Side-chain replacements in a minibinder for an E. coli glycosyltransferase

The target was a family 4 glycosyltransferase from Escherichia coli, or possibly one domain of it.

Target sequence: MKGLKILYLSNVMYSKGVFHLIRAVKSLVKEGYDLSLVIAGEILSDEFLNQQAAEKIFFDRIKKSDFISYVGTVSGEAKKEVLIDADVFILPTFYRSEAQPISIIEAMLYGCLIITSRHKYLEDMISEDNGLLITKKSAYAIKEAIKVVYSATDLVEKSNLNRKLALDKYKPEIYIGKITEIIKGE

Starting binder sequence: QLSKEEIFMEEFMKASRIIDDEFDDATAEELEAMLEFLKKLFEEVNFSEEYQSAAQVIFDELEDLIEHKQ

Predicted starting complex, target first:
Amino acid sequence: MKGLKILYLSNVMYSKGVFHLIRAVKSLVKEGYDLSLVIAGEILSDEFLNQQAAEKIFFDRIKKSDFISYVGTVSGEAKKEVLIDADVFILPTFYRSEAQPISIIEAMLYGCLIITSRHKYLEDMISEDNGLLITKKSAYAIKEAIKVVYSATDLVEKSNLNRKLALDKYKPEIYIGKITEIIKGE
Amino acid sequence: QLSKEEIFMEEFMKASRIIDDEFDDATAEELEAMLEFLKKLFEEVNFSEEYQSAAQVIFDELEDLIEHKQ
Repeated sequence: MKGLKILYLSNVMYSKGVFHLIRAVKSLVKEGYDLSLVIAGEILSDEFLNQQAAEKIFFDRIKKSDFISYVGTVSGEAKKEVLIDADVFILPTFYRSEAQPISIIEAMLYGCLIITSRHKYLEDMISEDNGLLITKKSAYAIKEAIKVVYSATDLVEKSNLNRKLALDKYKPEIYIGKITEIIKGE
Repeated sequence: QLSKEEIFMEEFMKASRIIDDEFDDATAEELEAMLEFLKKLFEEVNFSEEYQSAAQVIFDELEDLIEHKQ
């Protein structure tokens, strides 16, 4: 059986929870869990960490962990490759300006299970069939959610259901229309 | 000579590595001692507001770890 493959695809910012995620994954691997984590996104400053601190801490914390890969920003085929390869998409965000992240919809379309925080509109996207909602700002909540998914025996079934849900609720043409209405002030 | 910012970054990275290395292994008592030390060290050096925010991140992470060790 292959180990669990986890994807983080968002800006690398303290308020997006990626540092809590790194701590959780390192702790679980130390406990003997067979996990891998791919981190894709641009490293940016926020109200918590400036650019220099964010870069230094991020690379320092992953440098000795061969189960964590940073692939930089991705688009096009590279983005598809990381989404296809992932079992779980995680976005443990507490970022104040978080909207409906297209990346969650994309992850569902590629059959990922979703772990995300109880934050703004994210609660409306997640049911017990397609993911887990976790407490913000908590590496321990992330650890517990990963353990639940790791122990699940129906990952293929849940993956197929997520693709169906995403296609039914977030068809590309419907979602594009909603984004267009938001930009135009609808 | 190290600038004020370089001194801060060195201490910030030391604290970050202690948190990273001690997440599962350290006792609440050890983490409390570390937090007290870092707060005292940070108070002895007057950093800009930007660096004060980063230091508070480290303090918050330590407080969270201590809470979960009890």

All structures and outcomes described here are computed predictions, and none has been checked by experiment.

The first variant, with the starting design as its parent, was D20L. Binder Asp20, in helix 1, formed a salt bridge with target Lys26 and lay against target Arg61. The variant ranked far lower and could not be placed reliably on the target. Leucine has no charge to offer these basic neighbors, which probably explains the loss.

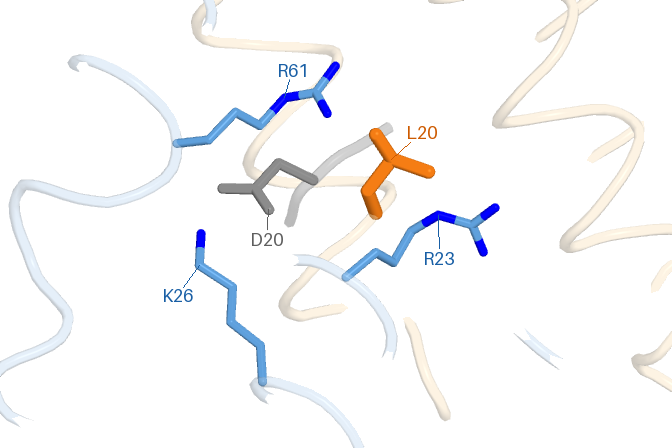
D20L near target Arg23, Lys26 and Arg61, with the old side chain in gray, the new one in orange and target residues in blue. These views use one predicted model apiece and draw its polar contacts as dashes; a bond that most other predictions lack is treated as absent in the text.

D20N+H68Q changed the same aspartate along with binder His68, which rested on target Tyr140 from the end of helix 3. The pair was predicted to bind much worse, and its position on the target was uncertain. Losing the charge at 20, the ring at 68, or both could have been responsible.

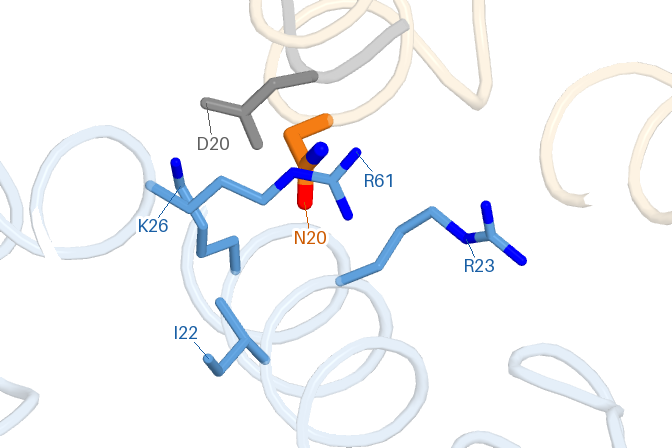
D20N with target Ile22, Arg23, Lys26 and Arg61.

In D24E+E61R, both replaced binder residues had polar partners on the target. Asp24 hydrogen-bonded to Ser27 and paired with Lys143, close to the like-charged Glu31. Glu61, in helix 3, hydrogen-bonded to Tyr14 and formed salt bridges with Arg23 and Arg61. The combination was expected to hurt badly. No dependable binding arrangement emerged. An arginine facing two target arginines would plausibly be repelled, though the longer acid at 24 may also have contributed.

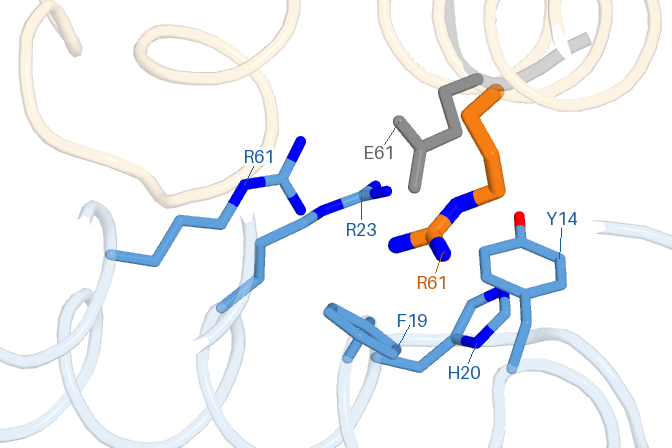
E61R, overlaid on the parent's pose, with target Tyr14, Phe19, His20, Arg23 and Arg61.

F12Y+M13D altered two hydrophobic residues of helix 1. Binder Phe12 contacted target Leu49 and Ile57, while Met13 lay along target Lys56, Ile57 and Asp60. This variant ranked lower, with no well-defined pose. Both replacements added polarity to a largely greasy contact, and the new aspartate may have sat uncomfortably near target Asp60, but their effects could not be separated.

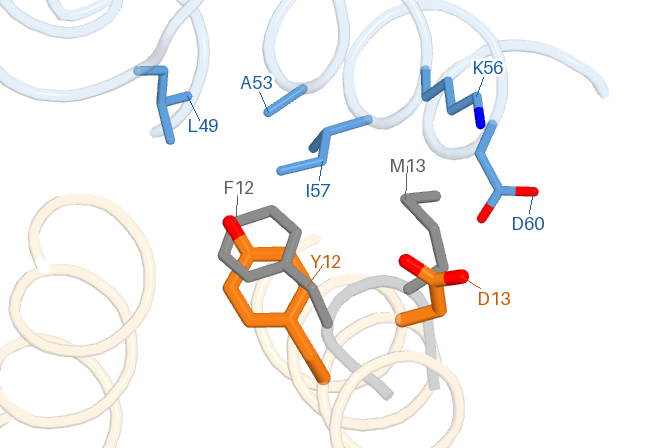
F12Y+M13D, overlaid on the parent's pose, with target Leu49, Ala53, Lys56, Ile57 and Asp60.

E61D+L65I shortened the binder glutamate that reached target Tyr14, Arg23 and Arg61, and reshaped binder Leu65, which touched target Tyr140. These replacements were predicted to destabilize the complex. The docking was too uncertain to assign contacts. Aspartate kept the charge, so the cause may have been altered geometry at 61, or the beta-branched isoleucine, which suits a helix less well than leucine.

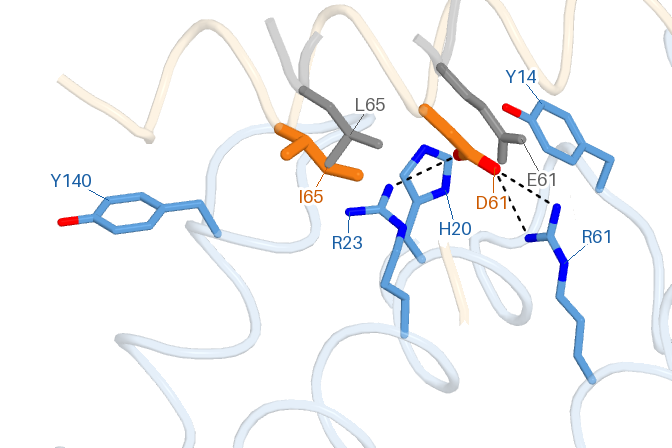
E61D+L65I with target Tyr14, His20, Arg23, Arg61 and Tyr140.

E61Y+H68Y put tyrosines in place of binder Glu61, with its three polar partners, and His68, next to target Tyr140. The result ranked far below the parent and lacked a trustworthy pose. A bulky ring may have fitted poorly in the polar site around position 61, although the replacement at 68 could share the blame.

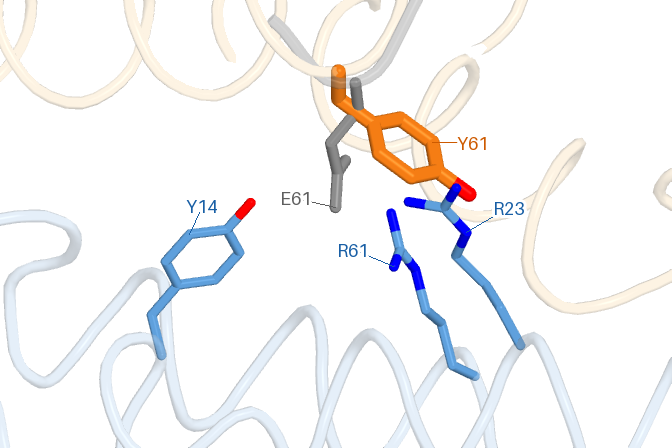
E61Y, overlaid on the parent's pose, with target Tyr14, Arg23 and Arg61.

A54F enlarged a binder alanine in helix 3 that only grazed the target loop residues Phe48 and Leu49. Predicted binding was essentially unchanged, and the parent was kept. The new ring did settle against target Leu49 and Ile57, so there was room for a larger side chain, but the contacts did not explain the lack of benefit.

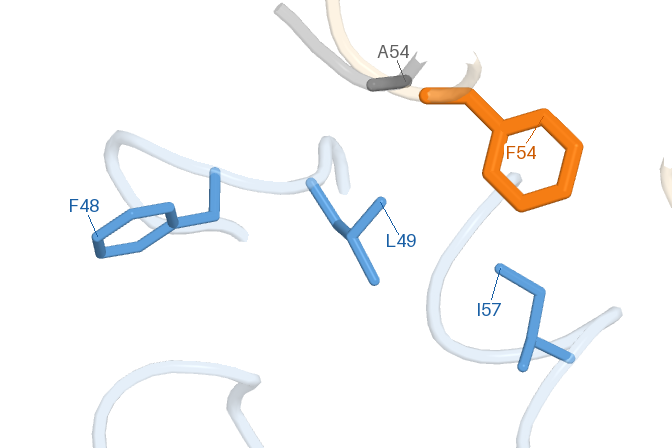
A54F with target Phe48, Leu49 and Ile57.

V57F introduced the same ring one helical turn along, where binder Val57 nestled among target Tyr14, Phe48 and Leu49. It was predicted to destabilize the complex severely. No reliable placement was found. Valine probably filled the available space already, leaving too little for phenylalanine.

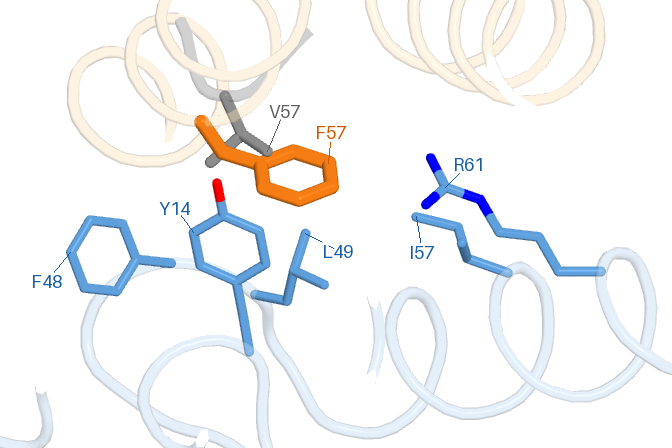
V57F with target Tyr14, Phe48, Leu49, Ile57 and Arg61.

D20N was then tried alone, at the binder aspartate that paired with target Lys26 and leaned on Arg61. It ranked lower, and the pose was again uncertain. Asparagine is nearly the same size and shape as aspartate, so this result, like that of D20L, pointed to the negative charge as the useful feature.

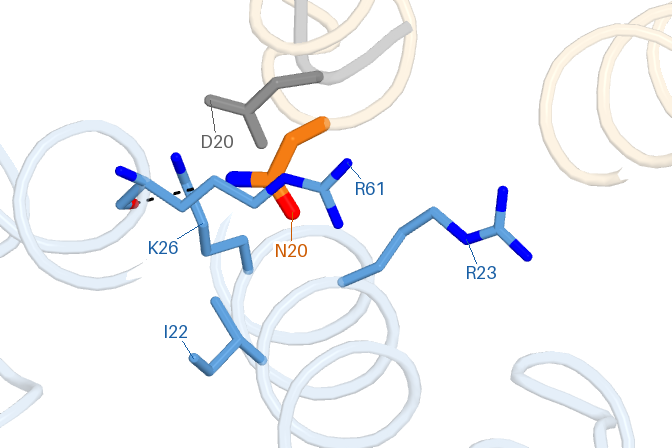
D20N with target Ile22, Arg23, Lys26 and Arg61.

F23L replaced a helix 1 ring that spread across target Arg23, Ser27, Ala139 and Tyr140. Much worse binding was predicted, and the binder had no clear position on the target. Leucine is still hydrophobic, but it probably lacked the broad, flat face needed to span these neighboring target helices.

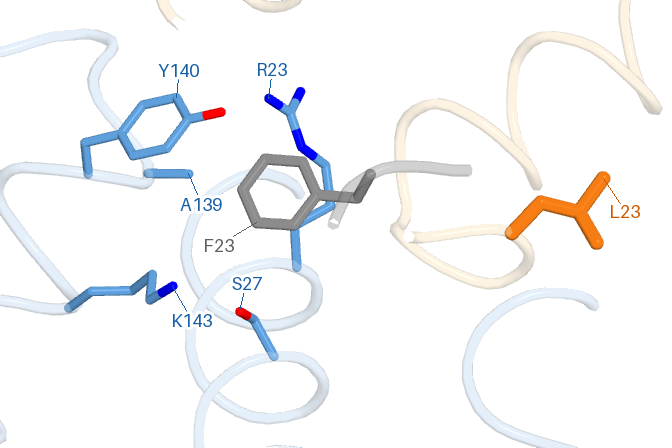
F23L, overlaid on the parent's pose, with target Arg23, Ser27, Ala139, Tyr140 and Lys143.

A54M returned to the binder alanine that sat just within reach of target Phe48 and Leu49. This variant ranked far higher and became the new parent. Met54 lay against target Leu49, Asn50 and Ala53, where the loop meets a helix. Its flexible, unbranched chain presumably followed that surface better than the rigid phenylalanine, which had found a different set of partners. The gain came even though binder Met13 and Arg17 lost their packing against target Asp60, and binder Phe23 lost its packing against target Tyr140.

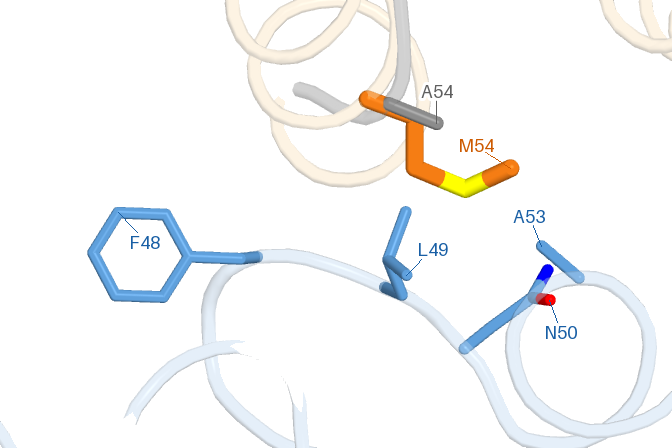
A54M with target Phe48, Leu49, Asn50 and Ala53.

F37E+E61N was made on the Met54 parent. Binder Phe37, in helix 2, had no persistent contact with the target, and Glu61 now held only its salt bridge to target Arg61. The pair was expected to help, and both replacements were carried forward. Glu37 stayed clear of the target, while Asn61 hydrogen-bonded to target Tyr14 and Arg23.

The surrounding contacts also shifted. Binder Asp20 traded target Lys26 for salt bridges with Arg23 and Arg61, binder Phe12 moved from target Ala53 to Leu49, and binder Asp64 lost its salt bridge to target Arg23. A compact amide at 61 may have satisfied the local hydrogen bonds while leaving both arginines available to Asp20. Evidently an acid was not required at 61, but neither replacement was tested alone, so the gain belonged to the pair.

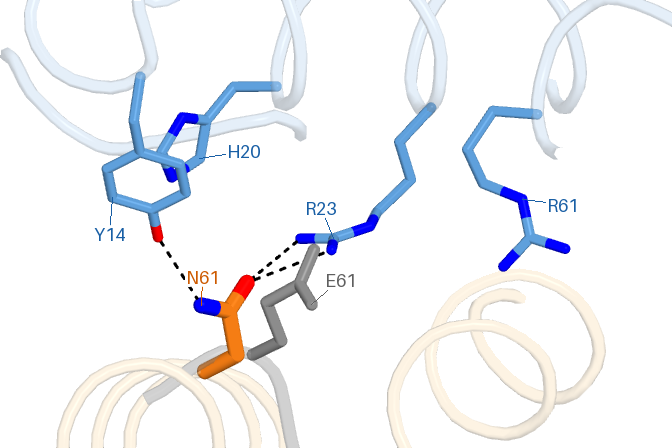
E61N with target Tyr14, His20, Arg23 and Arg61.

E50N+D60E changed two acids in helix 3. Binder Glu50 lay against target Asn50 and hydrogen-bonded to it, whereas binder Asp60 had no lasting partner on the target. The variant fell far below the parent in rank. The new asparagine only brushed target Asn50, and the new glutamate made marginal contact with target Lys137. The shorter side chain at 50 probably could not reach far enough to keep the hydrogen bond, though an effect from position 60 was not excluded.

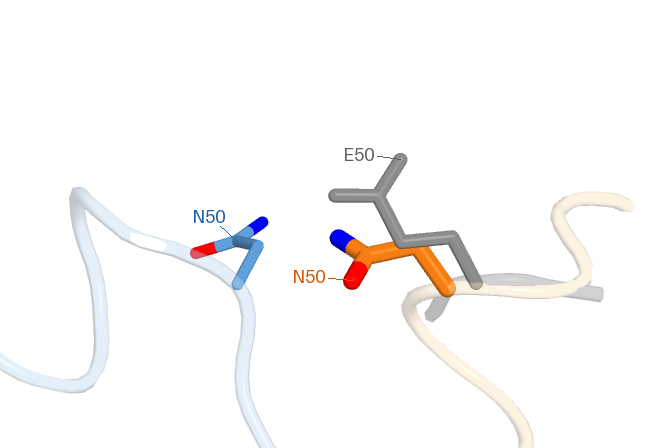
E50N with target Asn50.

S16Y enlarged binder Ser16 in helix 1. This serine had hydrogen-bonded to target Arg61 in the starting design, but in the current parent it only skimmed Ile57 and Arg61. The replacement was predicted to stabilize the complex and was kept in the next parent. Tyr16 made full contact with both target residues. Its ring likely filled space that serine had left open, offering a nonpolar surface to the isoleucine and an aromatic face to the arginine.

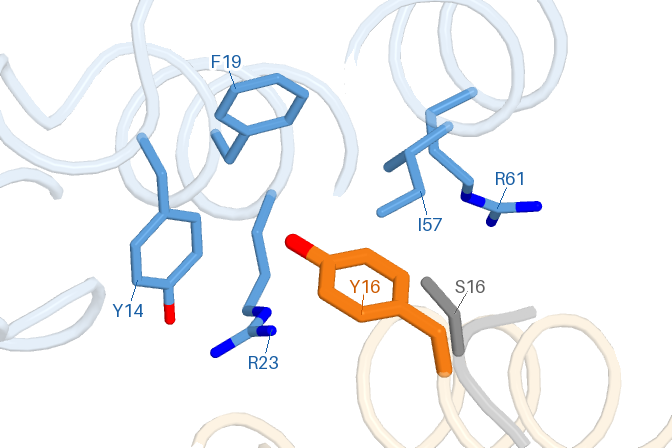
S16Y with target Tyr14, Phe19, Arg23, Ile57 and Arg61.

D20N was repeated on the Tyr16 parent, where binder Asp20 lay against target Arg23 and Arg61 and formed salt bridges with both. It was predicted to bind far worse. Asn20 still touched the two arginines, but both salt bridges were gone. Binder Arg17 also drew away from target Asp60 and Arg61, and binder Phe23 lost a backbone hydrogen bond with target Tyr140, while binder Val57 gained contact with target Leu49. With the packing at 20 preserved, the missing charge was the likeliest cause, consistent with the earlier variants at this position.

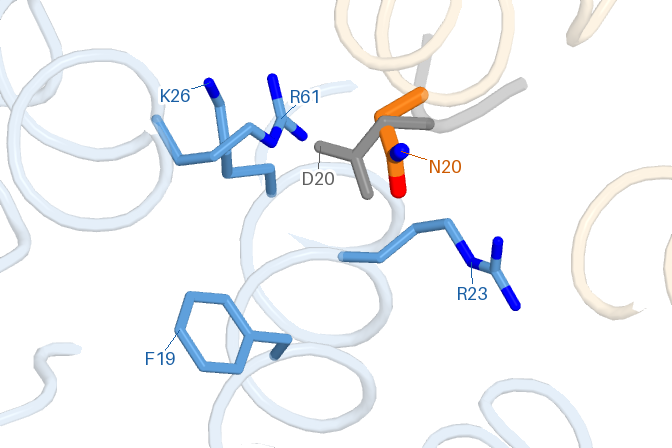
D20N with target Phe19, Arg23, Lys26 and Arg61.

The best design overall carried S16Y+F37E+A54M+E61N. It ranked far higher than the starting design, and its interface was predicted with confidence.

Final binder sequence: QLSKEEIFMEEFMKAYRIIDDEFDDATAEELEAMLEELKKLFEEVNFSEEYQSMAQVIFDNLEDLIEHKQ

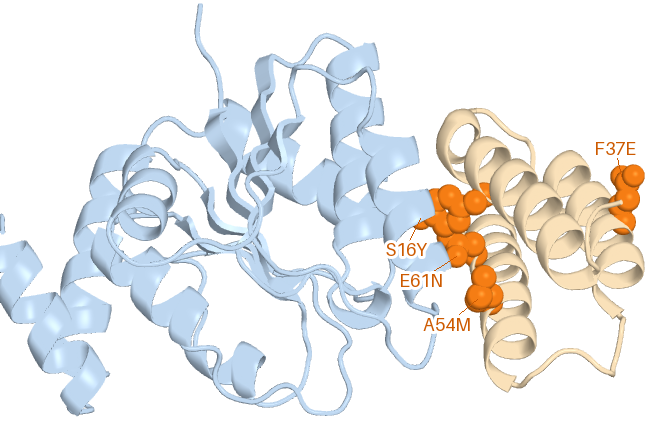
The final complex, with the target in pale blue, the binder in pale orange and the side chains that differ from the start as orange spheres.

For this target, the predictions favor a binder that uses helices 1 and 3 to cover the hydrophobic surface around target Phe48, Leu49, Ala53 and Ile57 while answering the nearby arginines. Among single replacements, they support a flexible methionine at binder position 54, a tyrosine at 16 against target Ile57 and Arg61, a compact valine at 57 beside target Tyr14 and Phe48, and an aromatic ring at 23 near target Ala139 and Tyr140. They consistently favor a negative charge at binder position 20, facing target Arg23 and Arg61.

Less directly, because these positions changed only in pairs, they favor a small neutral hydrogen-bonding residue at binder position 61 and a glutamate at 50 long enough to reach target Asn50. They also favor retaining hydrophobic Phe12 and Met13 over target Ile57, Asp24 beside target Ser27 and Lys143, and Leu65 and His68 against target Tyr140. The changes to avoid, by these predictions, are neutralizing position 20, shrinking 23, crowding 57 and, more tentatively, placing a bulky or positive side chain at 61 or adding polarity at 12 and 13.